# Substitutions in a nanobody against CsgF

The target was the curli production assembly/transport component CsgF from Flavobacteriales.

Target sequence: MKTSGIIVFLLTVSFFSAQNIKIQIADLPKDRVEGYNQSFFCLVGALKKSDKNQASRLISDQLKADNSDLLIQNLSGGISFERKMKMHQTGTIEIDGVMYPAVQYKYEADSSVSPTDIITVVFQNDGKIKKIIPYYSK

Starting nanobody, numbered sequentially rather than by an antibody scheme: EVQLVESGGGLVQPGGSLTLSCAASGSIFTPFYMAWYRQAPGKKRELVAGINYSGITNYADSVKGRFTISRDNAKNSVYLQMNSLRAEDTAVYYCAVAVDMLGSDYHWGQGTLVTVSS

Folding the sequences together gives this model.
């Protein structure tokens, strides 16, 4: 069996359901990652200002709901706006047979060996946000 | 895989109370959003109440003031306290969970029947 330089973080997660995201840690092109980071941090900025229209533009058209106030409430429950976040890792994820880019973010002040508050963001290739998954176990 | 085990359904008289429980198992992390839906015969499945990981709740207008949703994150469990039950609350009640903060792609329980009848 060949072991490449790619770390596969999926073996136990593959048994938890289609909702349990298994991410393959991998480098992504730098200019793509820059765009993904911009999309996510713009979303965080829009949420801090309660700018519903800007937040809606950053999220996948398939997920736009009539109740943007509920969306803001849910995201506020999972993201601490008072704590600065930074990129942690990049990778890919398969959803229904389709591969999507993903970026994991952690809070900058988290000095623990295994970060406990990780946000995994799944992007479309156009930079819009498809999923935001809090708390990722390594 | 996530497995959802509902309990607490049954037959109750109008004005009575029931508590529904649902435990999520088979996951190594806590679901972000947990909810109760219901479906009466011949009707579309509808949201009854939902609660996110931080305890923020939402309710259908038809149950506000009568039903209370709560959760226990350590047990991956969600509860629905149903008071002042009415005949129109008769339905199969389903537990649902999502791990995604955008509220997409639910896992569903098998359902528990609640019958409100004299």
């Amino acid at each position: 069996m060949k072991t490449s330089g790619i770390i596969v973080f999926l073996l136990t997660v593959s048994f938890f359901s289609a909702q349990n995201i298994k991410i393959q840690i991998a480098d992504l092109p730098k200019d793509r990652v820059e765009g993904y980071n911009q999309s996510f941090f713009c979303l965080v900025g829009a949420l801090k200002k309660s700018d519903k229209n800007q937040a809606s533009r950053l999220i996948s058209d398939q997920l736009k709901a009539d109740n943007s106030d509920l969306l803001i409430q849910n995201l506020s429950g999972g993201i601490s706006f008072e704590r600065k976040m930074k990129m942690h890792q990049t990778g890919t994820i398969e959803i229904d047979g389709v591969m999507y880019p993903a970026v994991q973010y952690k809070y900058e002040a988290d000095s623990s060996v295994s970060p406990t508050d990780i946000i995994t963001v799944v992007f479309q290739n156009d930079g819009k946000i498809k999923k935001i998954i809090p708390y990722y176990s390594k | 895989e996530v497995q959802l085990v509902e309990s607490g359904g049954g037959l109750v008289q109008p004005g009575g109370s029931l508590t529904l429980s649902c435990a999520a198992s088979g996951s190594i992390f806590t679901p972000f959003y947990m909810a109760w839906y219901r479906q009466a015969p011949g009707k579309k499945r509808e949201l009854v109440a939902g609660i996110n990981y931080s305890g923020i709740t939402n309710y259908a207008d038809s149950v506000k003031g009568r039903f209370t949703i709560s959760r226990d994150n350590a047990k991956n469990s969600v509860y629905l306290q149903m008071n002042s039950l009415r005949a129109e609350d008769t339905a199969v009640y389903y537990c649902a969970v999502a791990v995604d903060m955008l509220g997409s792609d639910y896992h569903w329980g098998q359902g528990t029947l609640v019958t409100v009848s004299s």

All structures and binding outcomes here were computed by a model, and none was measured experimentally.

## 1. Asp105Asn

The starting nanobody served as the first template. Asp105Asn neutralized a CDR3 aspartate that formed a salt bridge with target Lys131. Predicted affinity fell. The mutant could not be placed reliably on the target, which suggested that negative charge near this lysine was useful.

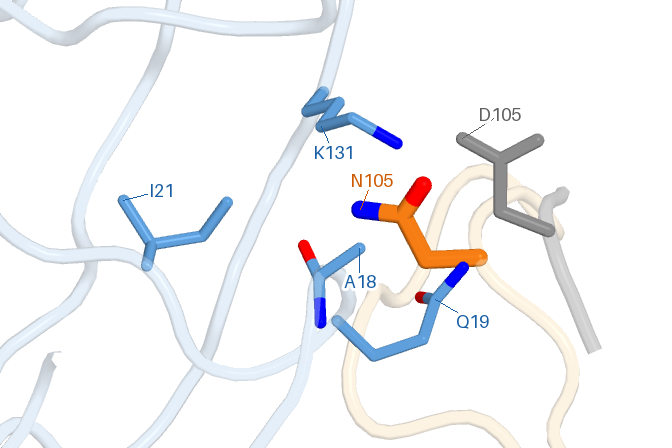
Asp105Asn laid onto the template's pose, with the old side chain gray, the new one orange, and target Ala18, Gln19, Ile21 and Lys131 blue. In every panel, a dashed line is a polar contact in that particular model; the text goes by what most predictions agree on, which may be fewer bonds.

## 2. Phe32Tyr and Met101Thr

Phe32Tyr altered a CDR1 ring lying against target Asn74, Gly77, Gly78 and Pro134. Met101Thr shortened a CDR3 residue that touched target Leu75, Gly78, Ile79, Ile132 and Pro134 and shared a backbone hydrogen bond with Ile132. Predicted binding was greatly reduced, and no dependable complex emerged. Both substitutions brought hydroxyls to a largely nonpolar patch, a plausible cost, but their effects could not be separated.

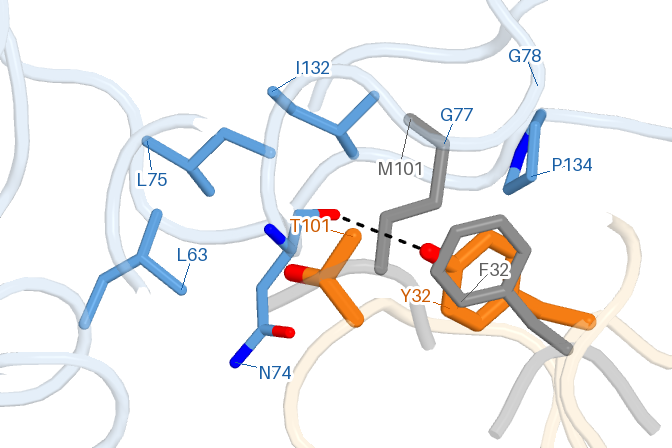
Phe32Tyr and Met101Thr with target Asn74, Leu75, Gly78, Ile132 and Pro134.

## 3. Val99Lys

In CDR3, Val99Lys replaced a valine resting on target Gln19. By the model, the mutant was less likely to bind. Its position was uncertain, but a long, positively charged side chain may have been a poor match for this compact contact.

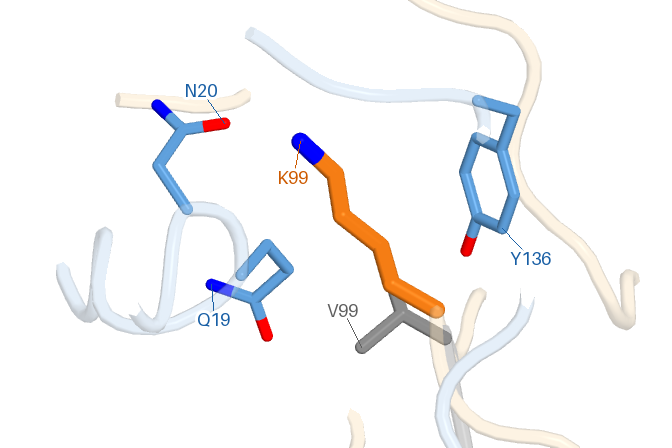
Val99Lys with target Gln19, Asn20 and Tyr136.

## 4. Asn52Asp

Asn52Asp changed a CDR2 amide that hydrogen-bonded to target Asn74. Predicted affinity fell steeply, leaving no trustworthy arrangement of the two proteins. Because the side chains were almost the same size, the likely penalty was removing water from a charged group at the interface.

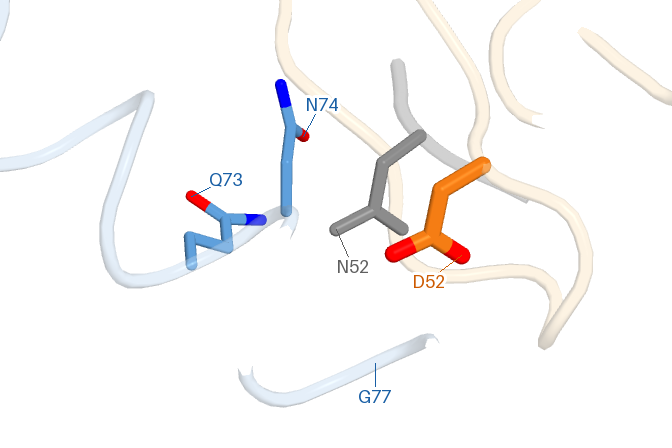
Asn52Asp with target Gln73, Asn74 and Gly77.

## 5. Ile28Ser

Ile28Ser replaced a CDR1 isoleucine that had no consistent target contact. Predicted binding was essentially unchanged, and the template was kept. The nanobody shifted, bringing its Tyr33 to target Gly77 and its Tyr37 to target Leu70 and Asn74. Meanwhile, its Phe29 left target Tyr135, and its Phe32 left target Asn74 and Gly78. Gains and losses apparently balanced.

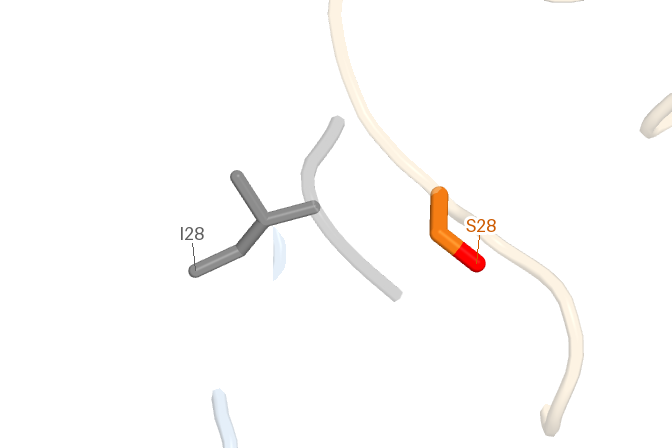
Ile28Ser with the template laid onto the new pose and no target residue near enough to draw.

## 6. Ile56Gln

Ile56Gln made a CDR2 side chain polar where it leaned on target Gln73. Predicted affinity held about level, so the substitution was not adopted. Despite a shift in pose, the glutamine still met target Gln73, suggesting that this contact did not require a hydrophobic residue.

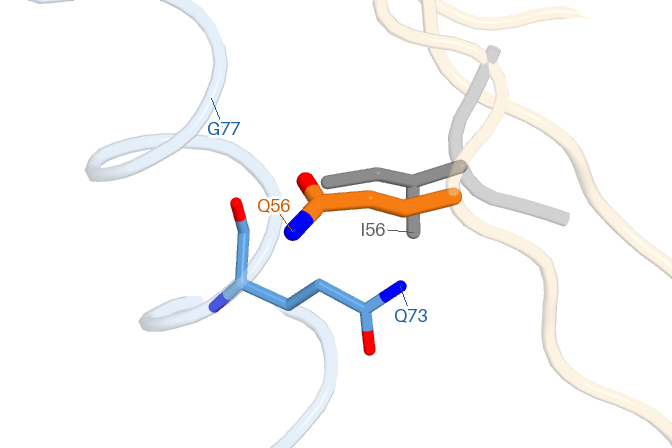
Ile56Gln with target Gln73 and Gly77.

## 7. Ser54Gly

Ser54Gly removed a CDR2 side chain at a position hydrogen-bonded to the backbone of target Gly77. The mutant was about as likely to bind, by the model, and the template stayed. The bond disappeared, as did the packing of nanobody His107 against target Gln19, so both probably contributed little.

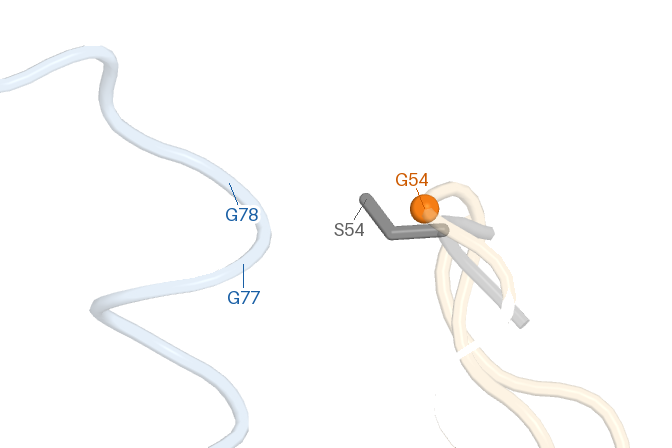
Ser54Gly with target Gly77 and Gly78.

## 8. Asp100Ile

Asp100Ile replaced a CDR3 aspartate that lay against target Lys131, formed a salt bridge with it, and hydrogen-bonded to the backbone of target Ile132. The substitution was predicted to diminish binding severely. No credible pose remained, perhaps because a branched hydrocarbon could not satisfy the polar groups along this target strand.

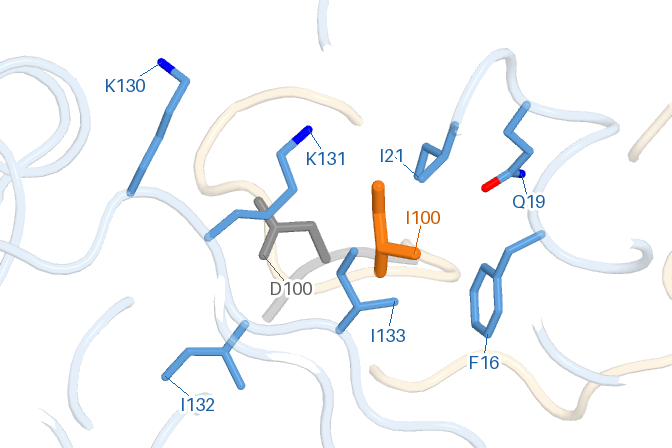
Asp100Ile with target Gln19, Lys130, Lys131, Ile132 and Ile133.

## 9. Asp105Glu

Asp105Glu lengthened the CDR3 acid that paired with target Lys131. Predicted binding stayed much the same, and the template was retained. The glutamate only grazed target Ala18 and Lys131, while nanobody Asp100 lost its packing and salt bridge with that lysine. Set beside Asp105Asn, this suggested that negative charge mattered more than one precise ion pair.

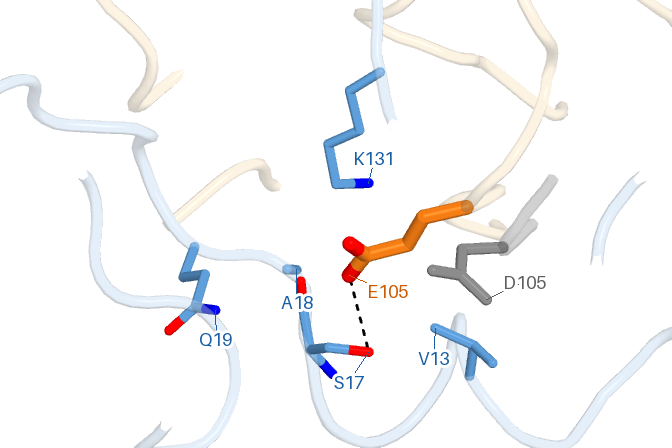
Asp105Glu with target Ala18, Gln19 and Lys131.

## 10. Asn52Ile

Asn52Ile put a hydrocarbon in place of the CDR2 amide bonded to target Asn74. Predicted affinity rose, and this mutant became the template. The isoleucine settled against target Asn74 and Gly77, although nanobody Ile56 left target Gln73 and nanobody Asp100 lost its salt bridge to target Lys131. Given the aspartate result, this helical surface seemed to reward nonpolar packing, tolerate an amide and disfavor negative charge.

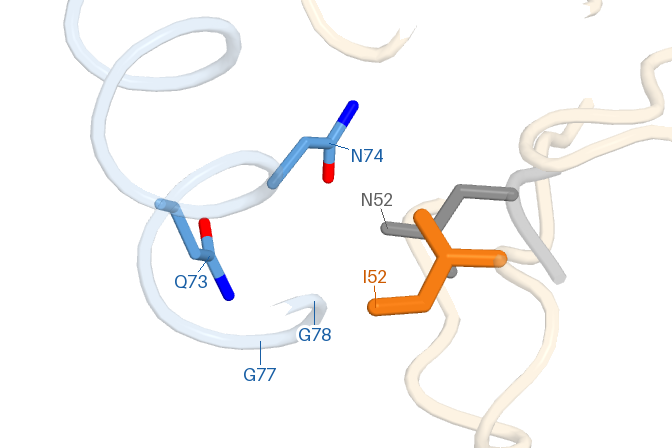
Asn52Ile with target Gln73, Asn74, Gly77 and Gly78.

## 11. Tyr53Leu

In the new template, Tyr53Leu removed a CDR2 ring resting on target Tyr136. The modelled interface deteriorated sharply. Leucine touched target Pro134 and Tyr136, and a shifted pose brought nanobody Phe29 to target Ile133 and nanobody His107 to target Ala18. However, nanobody Asn58 left target Leu70, and nanobody Asp100 lost its hydrogen bond to target Ile132. The ring may have held an orientation that was worth more than the added contacts.

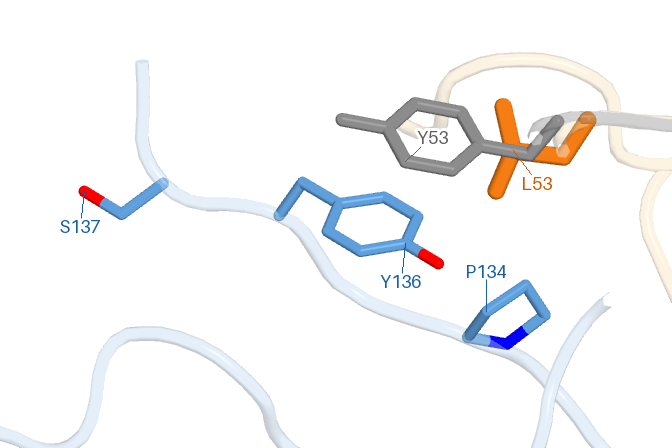
Tyr53Leu with target Pro134, Tyr136 and Ser137.

## 12. Met101Phe and His107Tyr

Met101Phe replaced the CDR3 methionine nestled among target Leu75, Gly78, Ile132 and Pro134, while His107Tyr changed a residue without a lasting contact in this template. By the model, the mutant was far less likely to bind, and its placement was unresolved. A rigid ring may not have fitted where flexible methionine did, though His107Tyr could also have contributed.

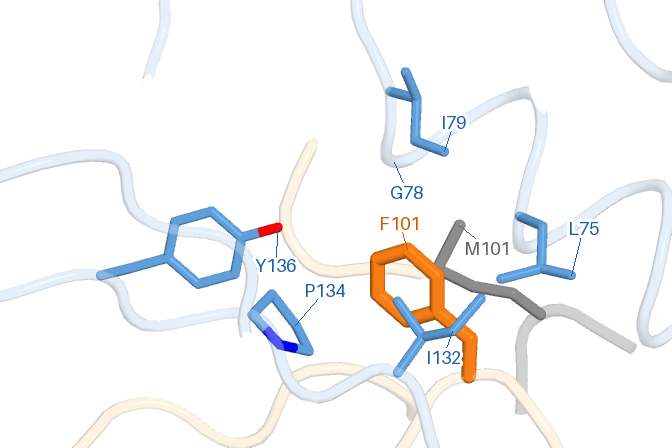
Met101Phe with target Leu75, Gly78, Ile79, Ile132 and Pro134.

## 13. Ser27Asn and Phe32Met

In CDR1, Ser27Asn altered a residue with no regular target partner, and Phe32Met removed the ring covering target Asn74, Gly78 and Pro134. Predicted affinity fell a long way, with no reliable pose to inspect. Loss of the flat aromatic surface was a plausible cause, but neither substitution was tested alone.

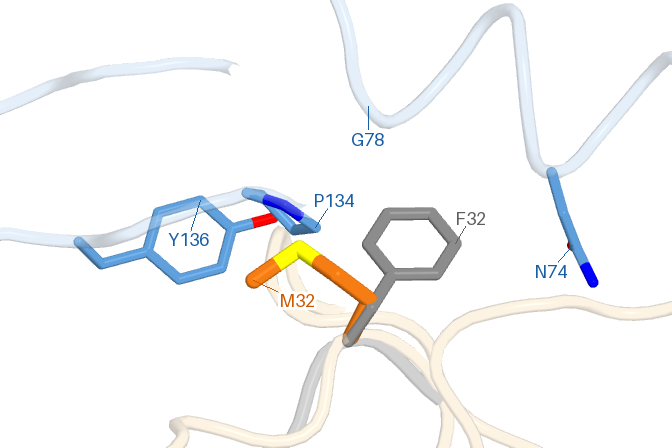
Phe32Met laid onto the template's pose, with target Asn74, Gly78, Pro134 and Tyr136.

## 14. Tyr33Ile

Tyr33Ile trimmed a CDR1 residue that only brushed target Leu70 and Asn74. The substitution was predicted to boost binding and joined Asn52Ile in the template. The pose shifted, with the isoleucine just reaching target Asn74. Less bulk may have let the nanobody seat better, although the contacts did not explain the gain.

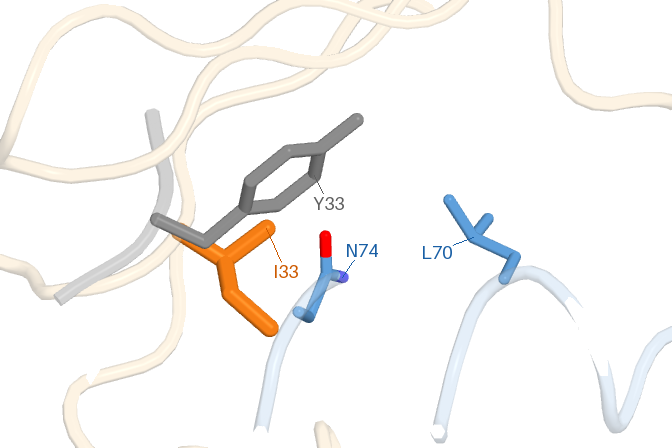
Tyr33Ile with target Leu70 and Asn74.

## 15. Pro31Ile

Pro31Ile replaced a CDR1 proline that did not steadily touch the target. Predicted binding was strongly reduced. The isoleucine found no partner either, but the nanobody moved, and its Thr30 made a backbone hydrogen bond to target Gln19. Its Ile52 traded target Gly77 for Leu70 and Gln73, and its Phe32 lost target Asn74 and Gly78. Proline restricts backbone motion and probably held the neighboring phenylalanine in place.

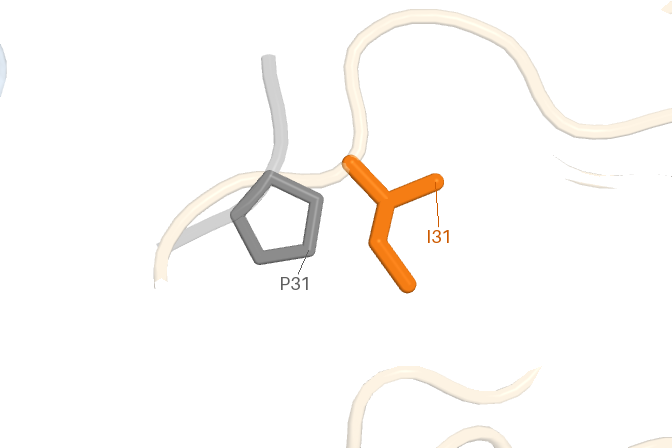
Pro31Ile, with no target residue close enough to show.

## 16. Asn58Phe and Val99Ile

Asn58Phe enlarged a CDR2 residue lying on target Leu70, and Val99Ile extended a CDR3 valine that now skimmed target Ile132, Ile133 and Pro134. The modelled interface deteriorated. In a shifted pose, the phenylalanine stayed on target Leu70, the isoleucine met target Gln19 and Ile21, and nanobody Ile56 regained target Gln73. Nanobody Asp100 lost its hydrogen bond to target Ile132, a possible cost that could not be assigned to either substitution.

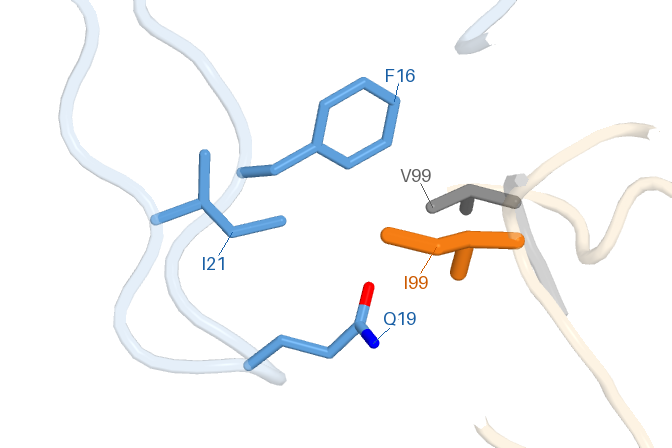
Val99Ile with target Phe16, Gln19 and Ile21.

## 17. Ala98Ser and Asp105Glu

In CDR3, Ala98Ser added a hydroxyl to a residue lacking any stable target contact, and Asp105Glu lengthened an acid that now rested on target Gln19. Predicted binding was improved, and both were kept. The serine made no consistent contact, and the glutamate lightly touched target Gln19 and Lys131, leaving the gain unexplained. Asp105Glu alone had been neutral, but on a different template, so neither substitution could take sole credit.

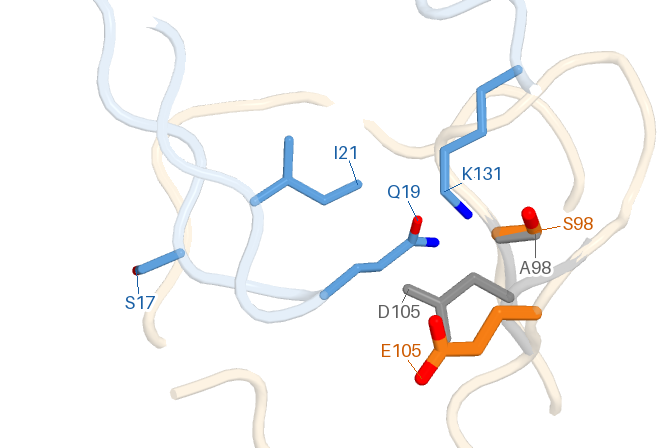
Ala98Ser and Asp105Glu with target Ser17, Gln19, Ile21 and Lys131.

## What the predictions favor

The best design carried Tyr33Ile, Asn52Ile, Ala98Ser and Asp105Glu. Its interface was modelled with confidence, and its predicted binding was far better than the starting nanobody's.

Final sequence: EVQLVESGGGLVQPGGSLTLSCAASGSIFTPFIMAWYRQAPGKKRELVAGIIYSGITNYADSVKGRFTISRDNAKNSVYLQMNSLRAEDTAVYYCAVSVDMLGSEYHWGQGTLVTVSS

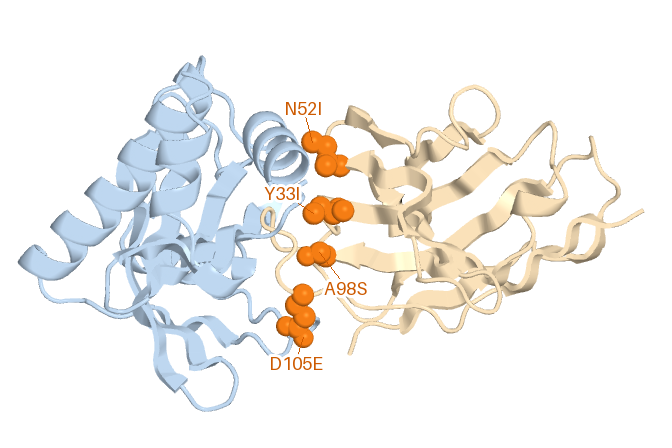
The final complex, with the target pale blue, the nanobody pale orange and side chains that differ from the start as orange spheres.

The predictions favored a hydrophobic CDR3 tip spanning the target's helical and strand surfaces. Nanobody Met101 lay against target Leu75, Gly78, Ile132 and Pro134 and paired with the backbone of Ile132. Nanobody Leu102 reached target Ile59, Leu63, Leu71 and Leu75. Polar residues flanked this tip: nanobody Asp100 hydrogen-bonded to the backbone of target Ile132, and nanobody Ser104 to target Lys131. Nearby on the nanobody, the model preferred valine at 99 and an acid at 105.

In the other loops, the favored design placed aromatic Phe29 on target Ile133 and Tyr135, Phe32 on target Asn74, Gly78 and Pro134, and Tyr53 on target Tyr136. It also had nonpolar Ile52 against target Asn74 and Gly77, Asn58 on target Leu70, isoleucine at 33 and proline at 31. Nanobody positions 28, 54 and 56 tolerated the substitutions tried.

The predictions argued against negative charge at nanobody position 52, lysine at 99, isoleucine at 100, neutralizing 105, and losing Pro31 or the ring at 53. Every double mutant that altered Phe32 or Met101 also fared far worse, which favored leaving both intact.